# Mutations at the interface of a transposase minibinder

A tryptophan, the only one in the site, sat in a loop of the target transposase just ahead of a helix bearing valine, tyrosine and lysine side chains. The starting design, an 87-residue minibinder, met this loop and helix mainly through its own first two helices. Every structure and outcome described here was computed, and none comes from a binding measurement.

Target sequence: MSRNYKFHNPEGLYFVSFAVVGWLDVFIRNEYKKLMLESLRFCQKAKGLEIHAWCIMSSHVHLVFRSINQQKPELLIGDLKRFTSNAILKAIQENPKESRKEFLLDFFLKEGAKSSNVNKYQFWRHDNKPIELWSNKVISQKINYIHQNPVEEGLVFRAEDYKYSSAVDYSDEKGLLDEIVVFRMYDL

Starting binder: MRRSRREEELDRKKIEELLYHQDQFYAYVEEFKKHGEDDPREISWQKFVLEAMKEVYENYKRRGILTEEDRREIEERLRKLYEVIYG

A model of the two together, with the target as the first chain:
């Protein structure tokens, strides 16, 4: 088989980055970030998602994770994207305060129509940009990179001040998600 | 000085893992570039990873565990990675 190098090691620690189609800033509204968090919690409890770091930006999500309980990591990310797509699309349709509703739904419908002429919404881009983090230095540097994204975008002055990431867990405080497996450089 | 059979099997696995990570990393960098992304911090991380792979390769050379074919395969991948990251 022509092989997908992306998730070859089912027990590996992976970085993924997945984005809303068109890079649309759906997550400007915190209620959609909260739906993202609900799905992450569900996958932690029910789908073997072990989270080492996370960050929800306005149009994309960064995640450092391991799939446990022999769940294939690509299927786990697929489930997460399906759960969040369904929940967020429903919330957009039902949110009376969402002024972008017609624009967003039309965009998602147009993106879905590119695939097999099926009239369905496409919320996420298809790619996940996976990379296995194979050494302690590589892991540490990528986790720092994702925690610094809100600082570099001017949302906060310090990474740990951003509520919608795991940076606060790495500062020995409790973040919005329980059960973050904090990576320490010398944990071997 | 002779490596045991178990040590030889573990060394073979390490070499194959390096080759795998080189191929996966190349695909990752191509995907990044396909989207027109030019975040200098991501590019700096990519350069860091390339240097980490060079350090692993130098370690394996010093330990004398590489065949001539292994060295050729690893170096070709390092060259391709350099070109895609720095080009």
């Amino acid at each position: 088989m022509s092989r997908n190098y992306k998730f070859h090691n089912p027990e590996g620690l992976y970085f993924v980055s997945f984005a809303v189609v068109g890079w649309l800033d759906v997550f400007i509204r915190n209620e959609y970030k909260k739906l993202m968090l609900e799905s992450l919690r569900f996958c932690q409890k029910a789908k073997g998602l072990e989270i080492h770091a996370w960050c929800i930006m306005s149009s994309h999500v960064h995640l450092v994770f391991r799939s446990i309980n022999q769940q294939k990591p690509e299927l786990l990310i697929g489930d997460l994207k399906r759960f969040t797509s369904n929940a967020i699309l429903k919330a957009i349709q039902e949110n009376p305060k969402e002024s972008r509703k017609e624009f967003l739904l039309d965009f998602f419908l147009k993106e879905g129509a590119k695939s097999s002429n099926v009239n369905k919404y496409q919320f996420w881009r298809h790619d996940n940009k996976p990379i296995e983090l194979w050494s302690n230095k590589v892991i540490s540097q990528k986790i720092n990179y994702i925690h610094q994204n809100p600082v570099e975008e001017g949302l906060v002055f310090r990474a740990e001040d951003y509520k919608y990431s795991s940076a606060v867990d790495y500062s020995d405080e409790k973040g919005l998600l329980d059960e973050i497996v904090v990576f320490r450089m010398y944990d071997l | 000085m002779r490596r045991s059979r178990r040590e030889e099997e573990l060394d073979r696995k390490k070499i194959e893992e390096l080759l795998y990570h080189q191929d996966q990393f190349y695909a990752y960098v191509e995907e990044f570039k396909k989207h027109g992304e030019d975040d200098p911090r991501e590019i700096s991380w990519q350069k860091f990873v390339l240097e980490a792979m060079k350090e692993v390769y130098e370690n394996y050379k010093r330990r004398g565990i590489l065949t001539e074919e292994d060295r050729r395969e690893i170096e070709e991948r390092l060259r391709k990675l350099y070109e895609v990251i720095y080009g």

## Trial 1: H35R, S44K and A52V

Together, H35R, S44K and A52V were predicted to be beneficial, and the variant became the current lead. In helix 1, H35 had hydrogen-bonded to target R125 and touched D127, whereas R35 lay against the like-charged K129. In helix 2, V52 extended the alanine's contact with target W134 to K137 and V138, and position 44 still lacked a stable partner. Binder Y28 gained target P130, while binder Y20 and D23 lost target Y5. Fuller packing by valine may have helped, but no mutation was tested alone.

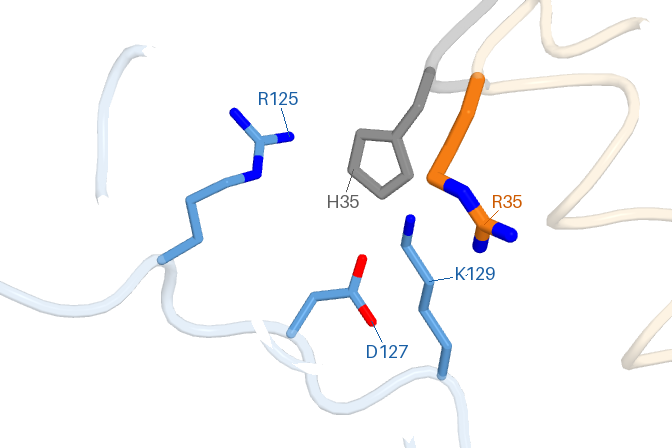
H35R beside target R125, D127 and K129, with the old side chain in gray, the new one in orange and target residues in blue. Dashes in these pictures mark polar contacts in a single prediction; the text counts only contacts that most of the models share.

## Trial 2: Y28M, W45Y and V49W

The variant with Y28M, W45Y and V49W was predicted to bind far worse than the current lead and could not be placed reliably. Binder Y28 had rested on target P130 and I131, W45 on target L133, V138, Q141 and K142, and V49 on target V138. Reshaping so much hydrophobic surface at once probably spoiled the fit.

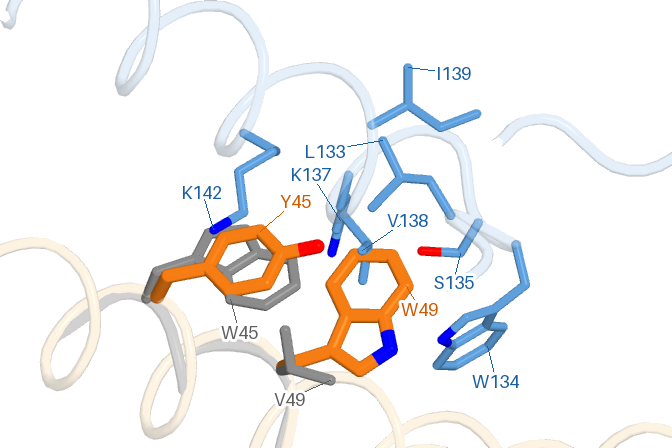
W45Y and V49W, overlaid on the current lead's pose, near target L133, W134, V138 and K142.

## Trial 3: Y20Q, R35Y and R41E

Y20Q, R35Y and R41E were predicted to be strongly deleterious in combination, leaving no dependable binding mode. Binder Y20 had touched target H8, and R35 target K129. R41, in helix 2, had contacted target Y145, N149 and E152 and formed a salt bridge with E153. Glutamate might be repelled by that acidic pair, though its effect was not isolated.

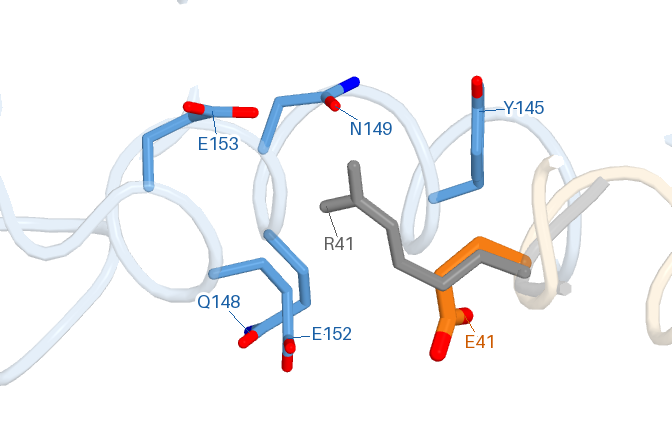
R41E, superimposed on the current lead's pose, with target Y145, N149, E152 and E153.

## Trial 4: Q24E

Predicted binding was far worse with Q24E alone. This helix 1 glutamine had leaned on target Y5, and the glutamate touched target H8 instead. That shift hardly explains so large a loss, although a charge partly shielded from water could be costly.

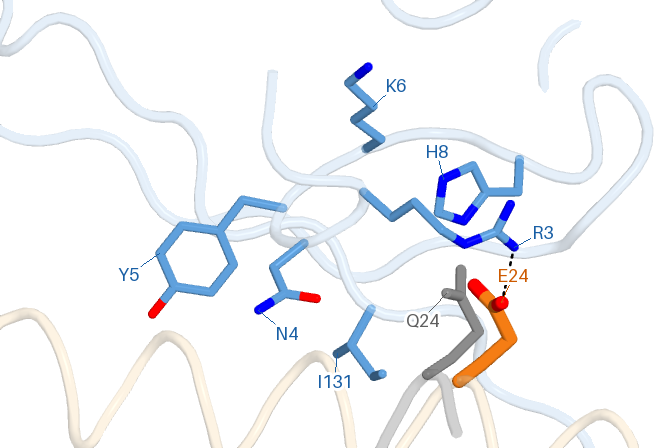
Q24E among target Y5, K6, H8 and I131.

## Trial 5: W45F

W45F, in helix 2, was predicted to be deleterious. Phenylalanine kept the contacts with target V138, Q141 and K142 and exchanged L133 for I131. Lacking the indole NH, it lost the hydrogen bond to the V138 backbone, a plausible source of the penalty. Binder Y28 also parted from target P130.

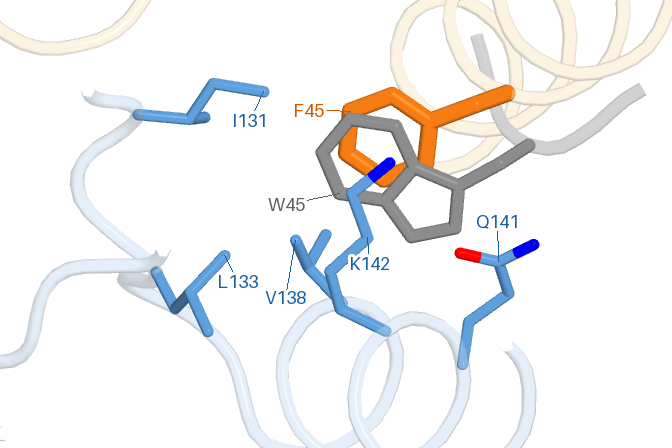
W45F with target I131, L133, V138, Q141 and K142.

## Trial 6: Y28I

With Y28I in helix 1, the design was predicted to bind far worse. Isoleucine retained target I131 but not P130. In the binder's second helix, E42 lost its salt bridge to target K142, W45 lost target L133, and V49 lost target V138. The tyrosine ring may therefore have helped seat both helices.

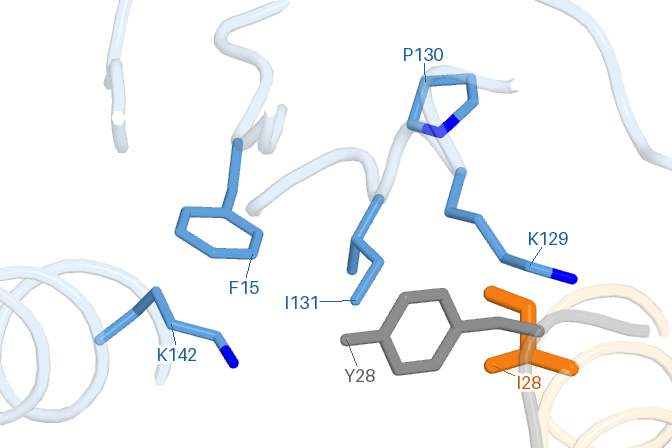
Y28I near target F15, P130, I131 and K142.

## Trial 7: E37K

The charge reversal E37K was predicted to be strongly deleterious. From the loop between the binder's first two helices, glutamate had formed a salt bridge with target K129; lysine only grazed target W23. Binder R35 also came against W23, and binder Y28 lost target P130. Replacing attraction to K129 with repulsion was the likely cause.

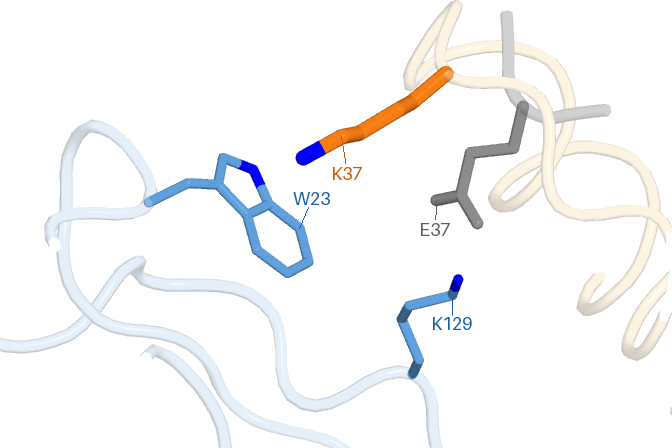
E37K with target W23 and K129.

## Trial 8: F48M

The F48M variant was predicted to bind worse. Both side chains reached from helix 2 to target K137 and Q141, although binder Y28 lost target P130. A flat, rigid ring may cover the aliphatic parts of those polar residues better than flexible methionine does.

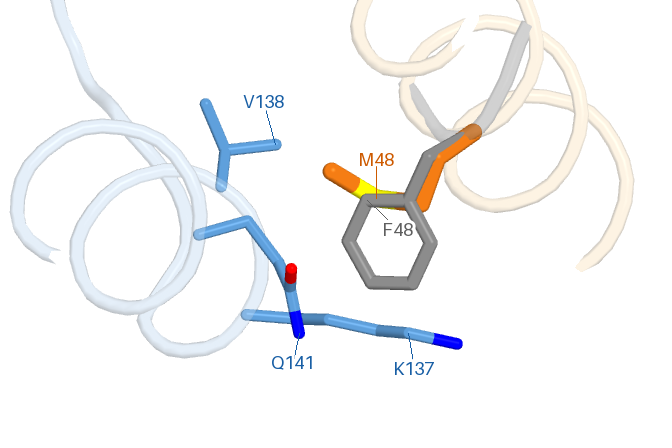
F48M beside target K137, V138 and Q141.

## Trial 9: V52F

V52F was predicted to be highly deleterious. Phenylalanine kept valine's contacts with target W134, K137 and V138 and added S135, while binder Y20 and D23 regained target Y5. These gains do not explain the result; the ring may have been too bulky for the space.

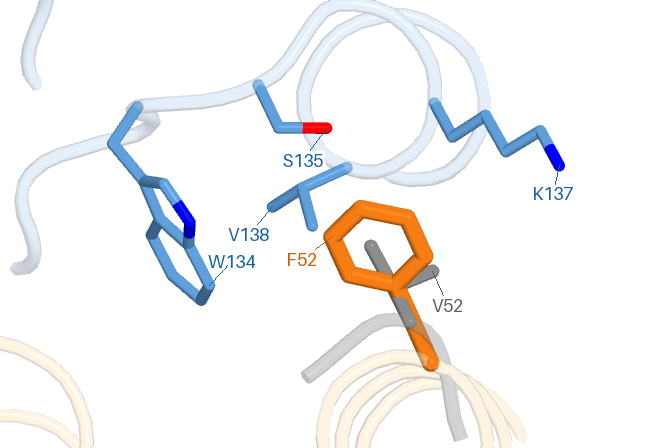
V52F against target W134, S135, K137 and V138.

## Trial 10: M53E

Far worse binding was predicted for M53E, and the binder's position became uncertain. Methionine, in helix 2, had lain against target W134. Its nonpolar side chain suits an indole ring, where a carboxylate would presumably shed water with little in return.

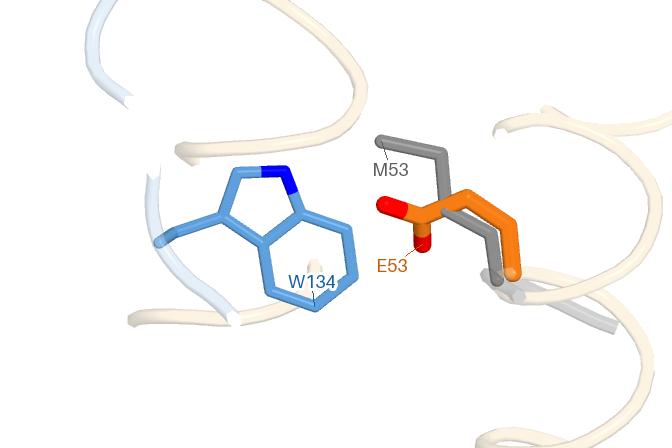
M53E, overlaid on the current lead's pose, next to target W134.

## Trial 11: Y28K, R41P and V56S

Combining Y28K, R41P and V56S was predicted to be strongly deleterious and gave no trustworthy complex. The mutations removed the ring on target P130 and I131, the arginine around target Y145 and E153, and a valine that brushed target W134. Proline might also have disturbed helix 2, but the effects could not be separated.

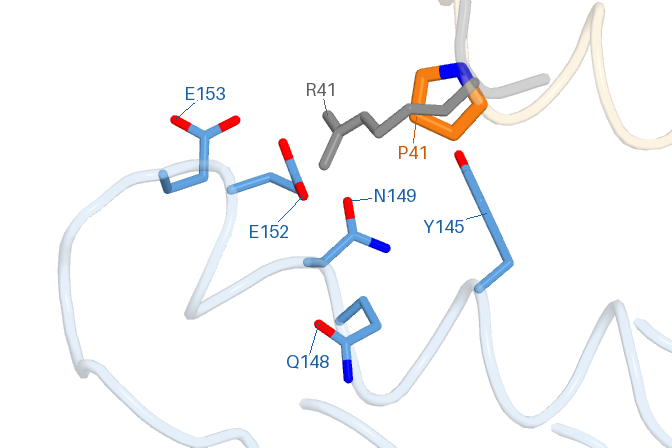
R41P, placed on the current lead's pose, near target Y145, Q148, N149, E152 and E153.

## Trial 12: E42S

The design carrying E42S was predicted to bind far worse. Glutamate, early in helix 2, had paired with target K142, while the short, neutral serine found no lasting partner. Binder F25 and W45 gained contact with target I131, which apparently could not make up for the salt bridge.

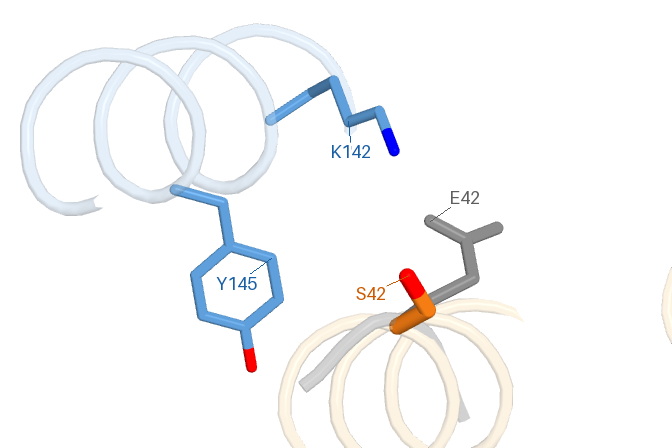
E42S with target K142 and Y145.

## Trial 13: R41L

R41L was predicted to be strongly beneficial and joined the trial 1 mutations in the current lead. Arginine's hydrogen bond to target N149 and salt bridge with E153 disappeared. Leucine stayed against target Y145 and E152 and also nestled against Q148 and N149. Despite its polar groups, this patch seemed to favor a compact hydrophobic partner for its tyrosine ring and side-chain carbons.

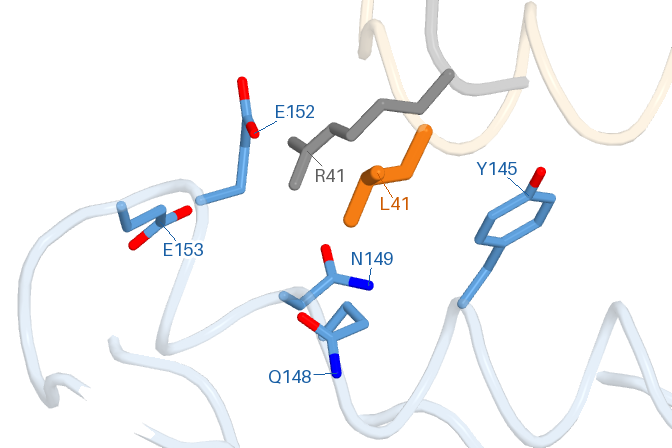
R41L among target Y145, Q148, N149, E152 and E153.

## Trial 14: W45I

Relative to the new lead, W45I was predicted to bind far worse, with no well-defined placement. Tryptophan had spanned target L133, V138, Q141, K142 and Y145 and hydrogen-bonded to the V138 backbone. Isoleucine offers neither that reach nor a side-chain donor, and probably left a gap.

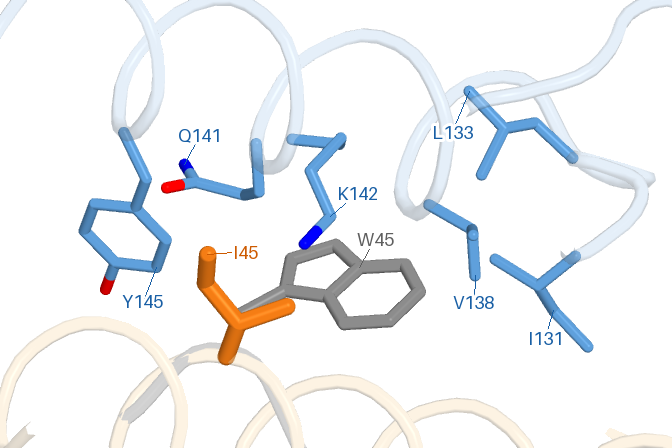
W45I, superimposed on the current lead's pose, with target L133, V138, Q141, K142 and Y145.

## Trial 15: H21R

H21R, in helix 1, was predicted to be highly deleterious. Histidine had touched target E132 and W134; arginine kept only W134 and formed no salt bridge with E132. Binder Y28 also lost target P130. The compact ring may have fitted where a long, charged chain could not.

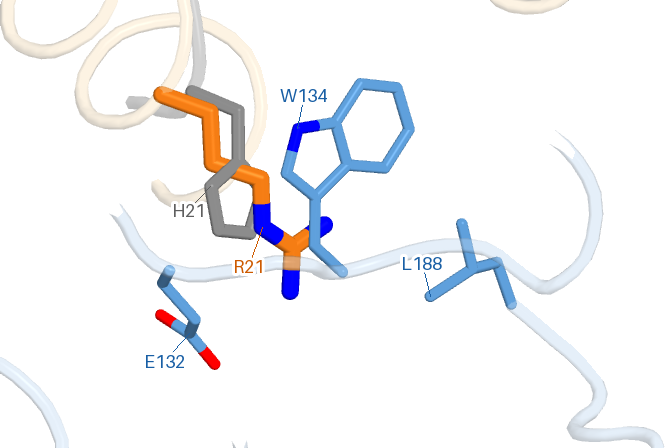
H21R near target E132, W134 and L188.

## Trial 16: V49F

The prediction for V49F was far worse binding. In helix 2, phenylalanine kept target V138 and added W134, which binder V56 now also met. In helix 1, however, Y28 lost target P130 and R35 left target K129, suggesting that the extra bulk shifted the binder.

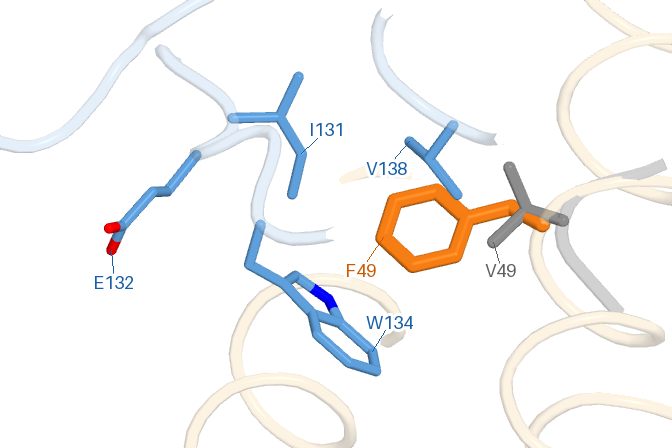
V49F with target I131, E132, W134 and V138.

## Trial 17: Q24F, E31R and E37K

As a group, Q24F, E31R and E37K were predicted to be strongly deleterious, and no reliable arrangement emerged. Binder Q24 had only skimmed target H8 and I131, and E31 had sat near the like-charged target D127. E37K removed the partner of target K129 and had fared badly alone, so it may have contributed.

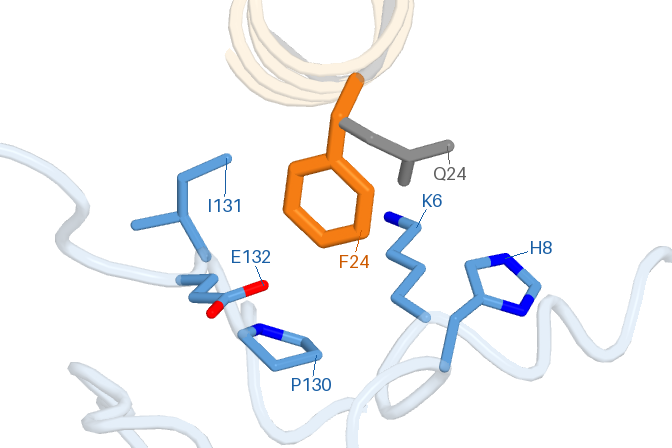
Q24F, overlaid on the current lead's pose, near target K6, H8, I131 and E132.

## Trial 18: H21Y, R35Y and V49E

With H21Y, R35Y and V49E, the design was predicted to bind far worse. Binder Y21 preserved the contacts with target E132 and W134. Y35 touched target D127 but gave up arginine's salt bridge to it and contact with K129, and binder Y28 lost target P130. E49 hydrogen-bonded to target W134 yet placed a charge against nonpolar V138. That charge or the lost bridge could have mattered, but neither was isolated.

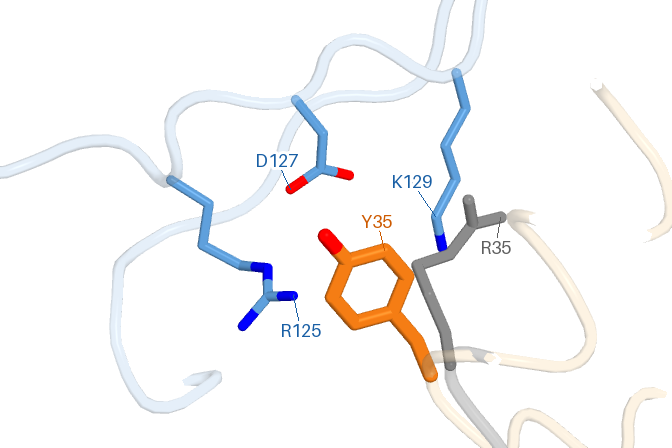
R35Y beside target R125, D127 and K129.

## What the target wants from a binder

The best design came from trial 13. It carried H35R, R41L, S44K and A52V, had a confidently modelled interface, and was predicted to bind far better than the starting design.

Final binder: MRRSRREEELDRKKIEELLYHQDQFYAYVEEFKKRGEDDPLEIKWQKFVLEVMKEVYENYKRRGILTEEDRREIEERLRKLYEVIYG

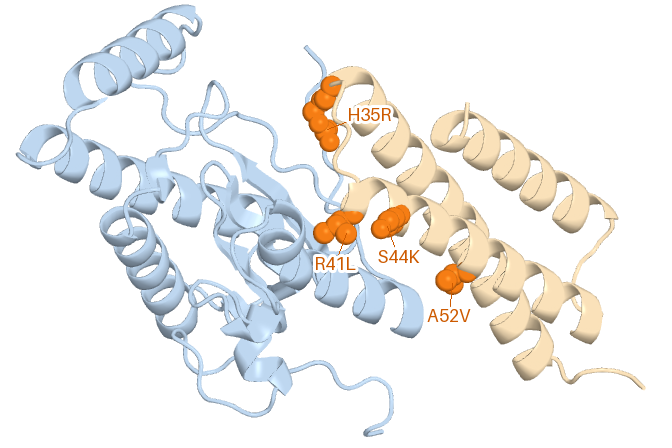
The final complex, with the target in pale blue, the binder in pale orange and the side chains changed from the start as orange spheres.

The predictions favored a hydrophobic face on binder helix 2. It centered on W45, with its broad ring and hydrogen bond to the target V138 backbone, flanked by L41 against target Y145 and F48 over target K137 and Q141. Valines at binder positions 49 and 52 suited target V138, and M53 suited target W134. Helix 1 did best with H21 beside target E132 and W134, neutral Q24, and Y28 on target P130 and I131. Acidic side chains were favored at binder positions 37 and 42, opposite target K129 and K142.

The predictions argued against shrinking the binder's aromatics at 28, 45 and 48, enlarging 49 or 52 to phenylalanine, placing arginine at 21 or glutamate at 24 or 53, and breaking the salt bridges of E37 or E42.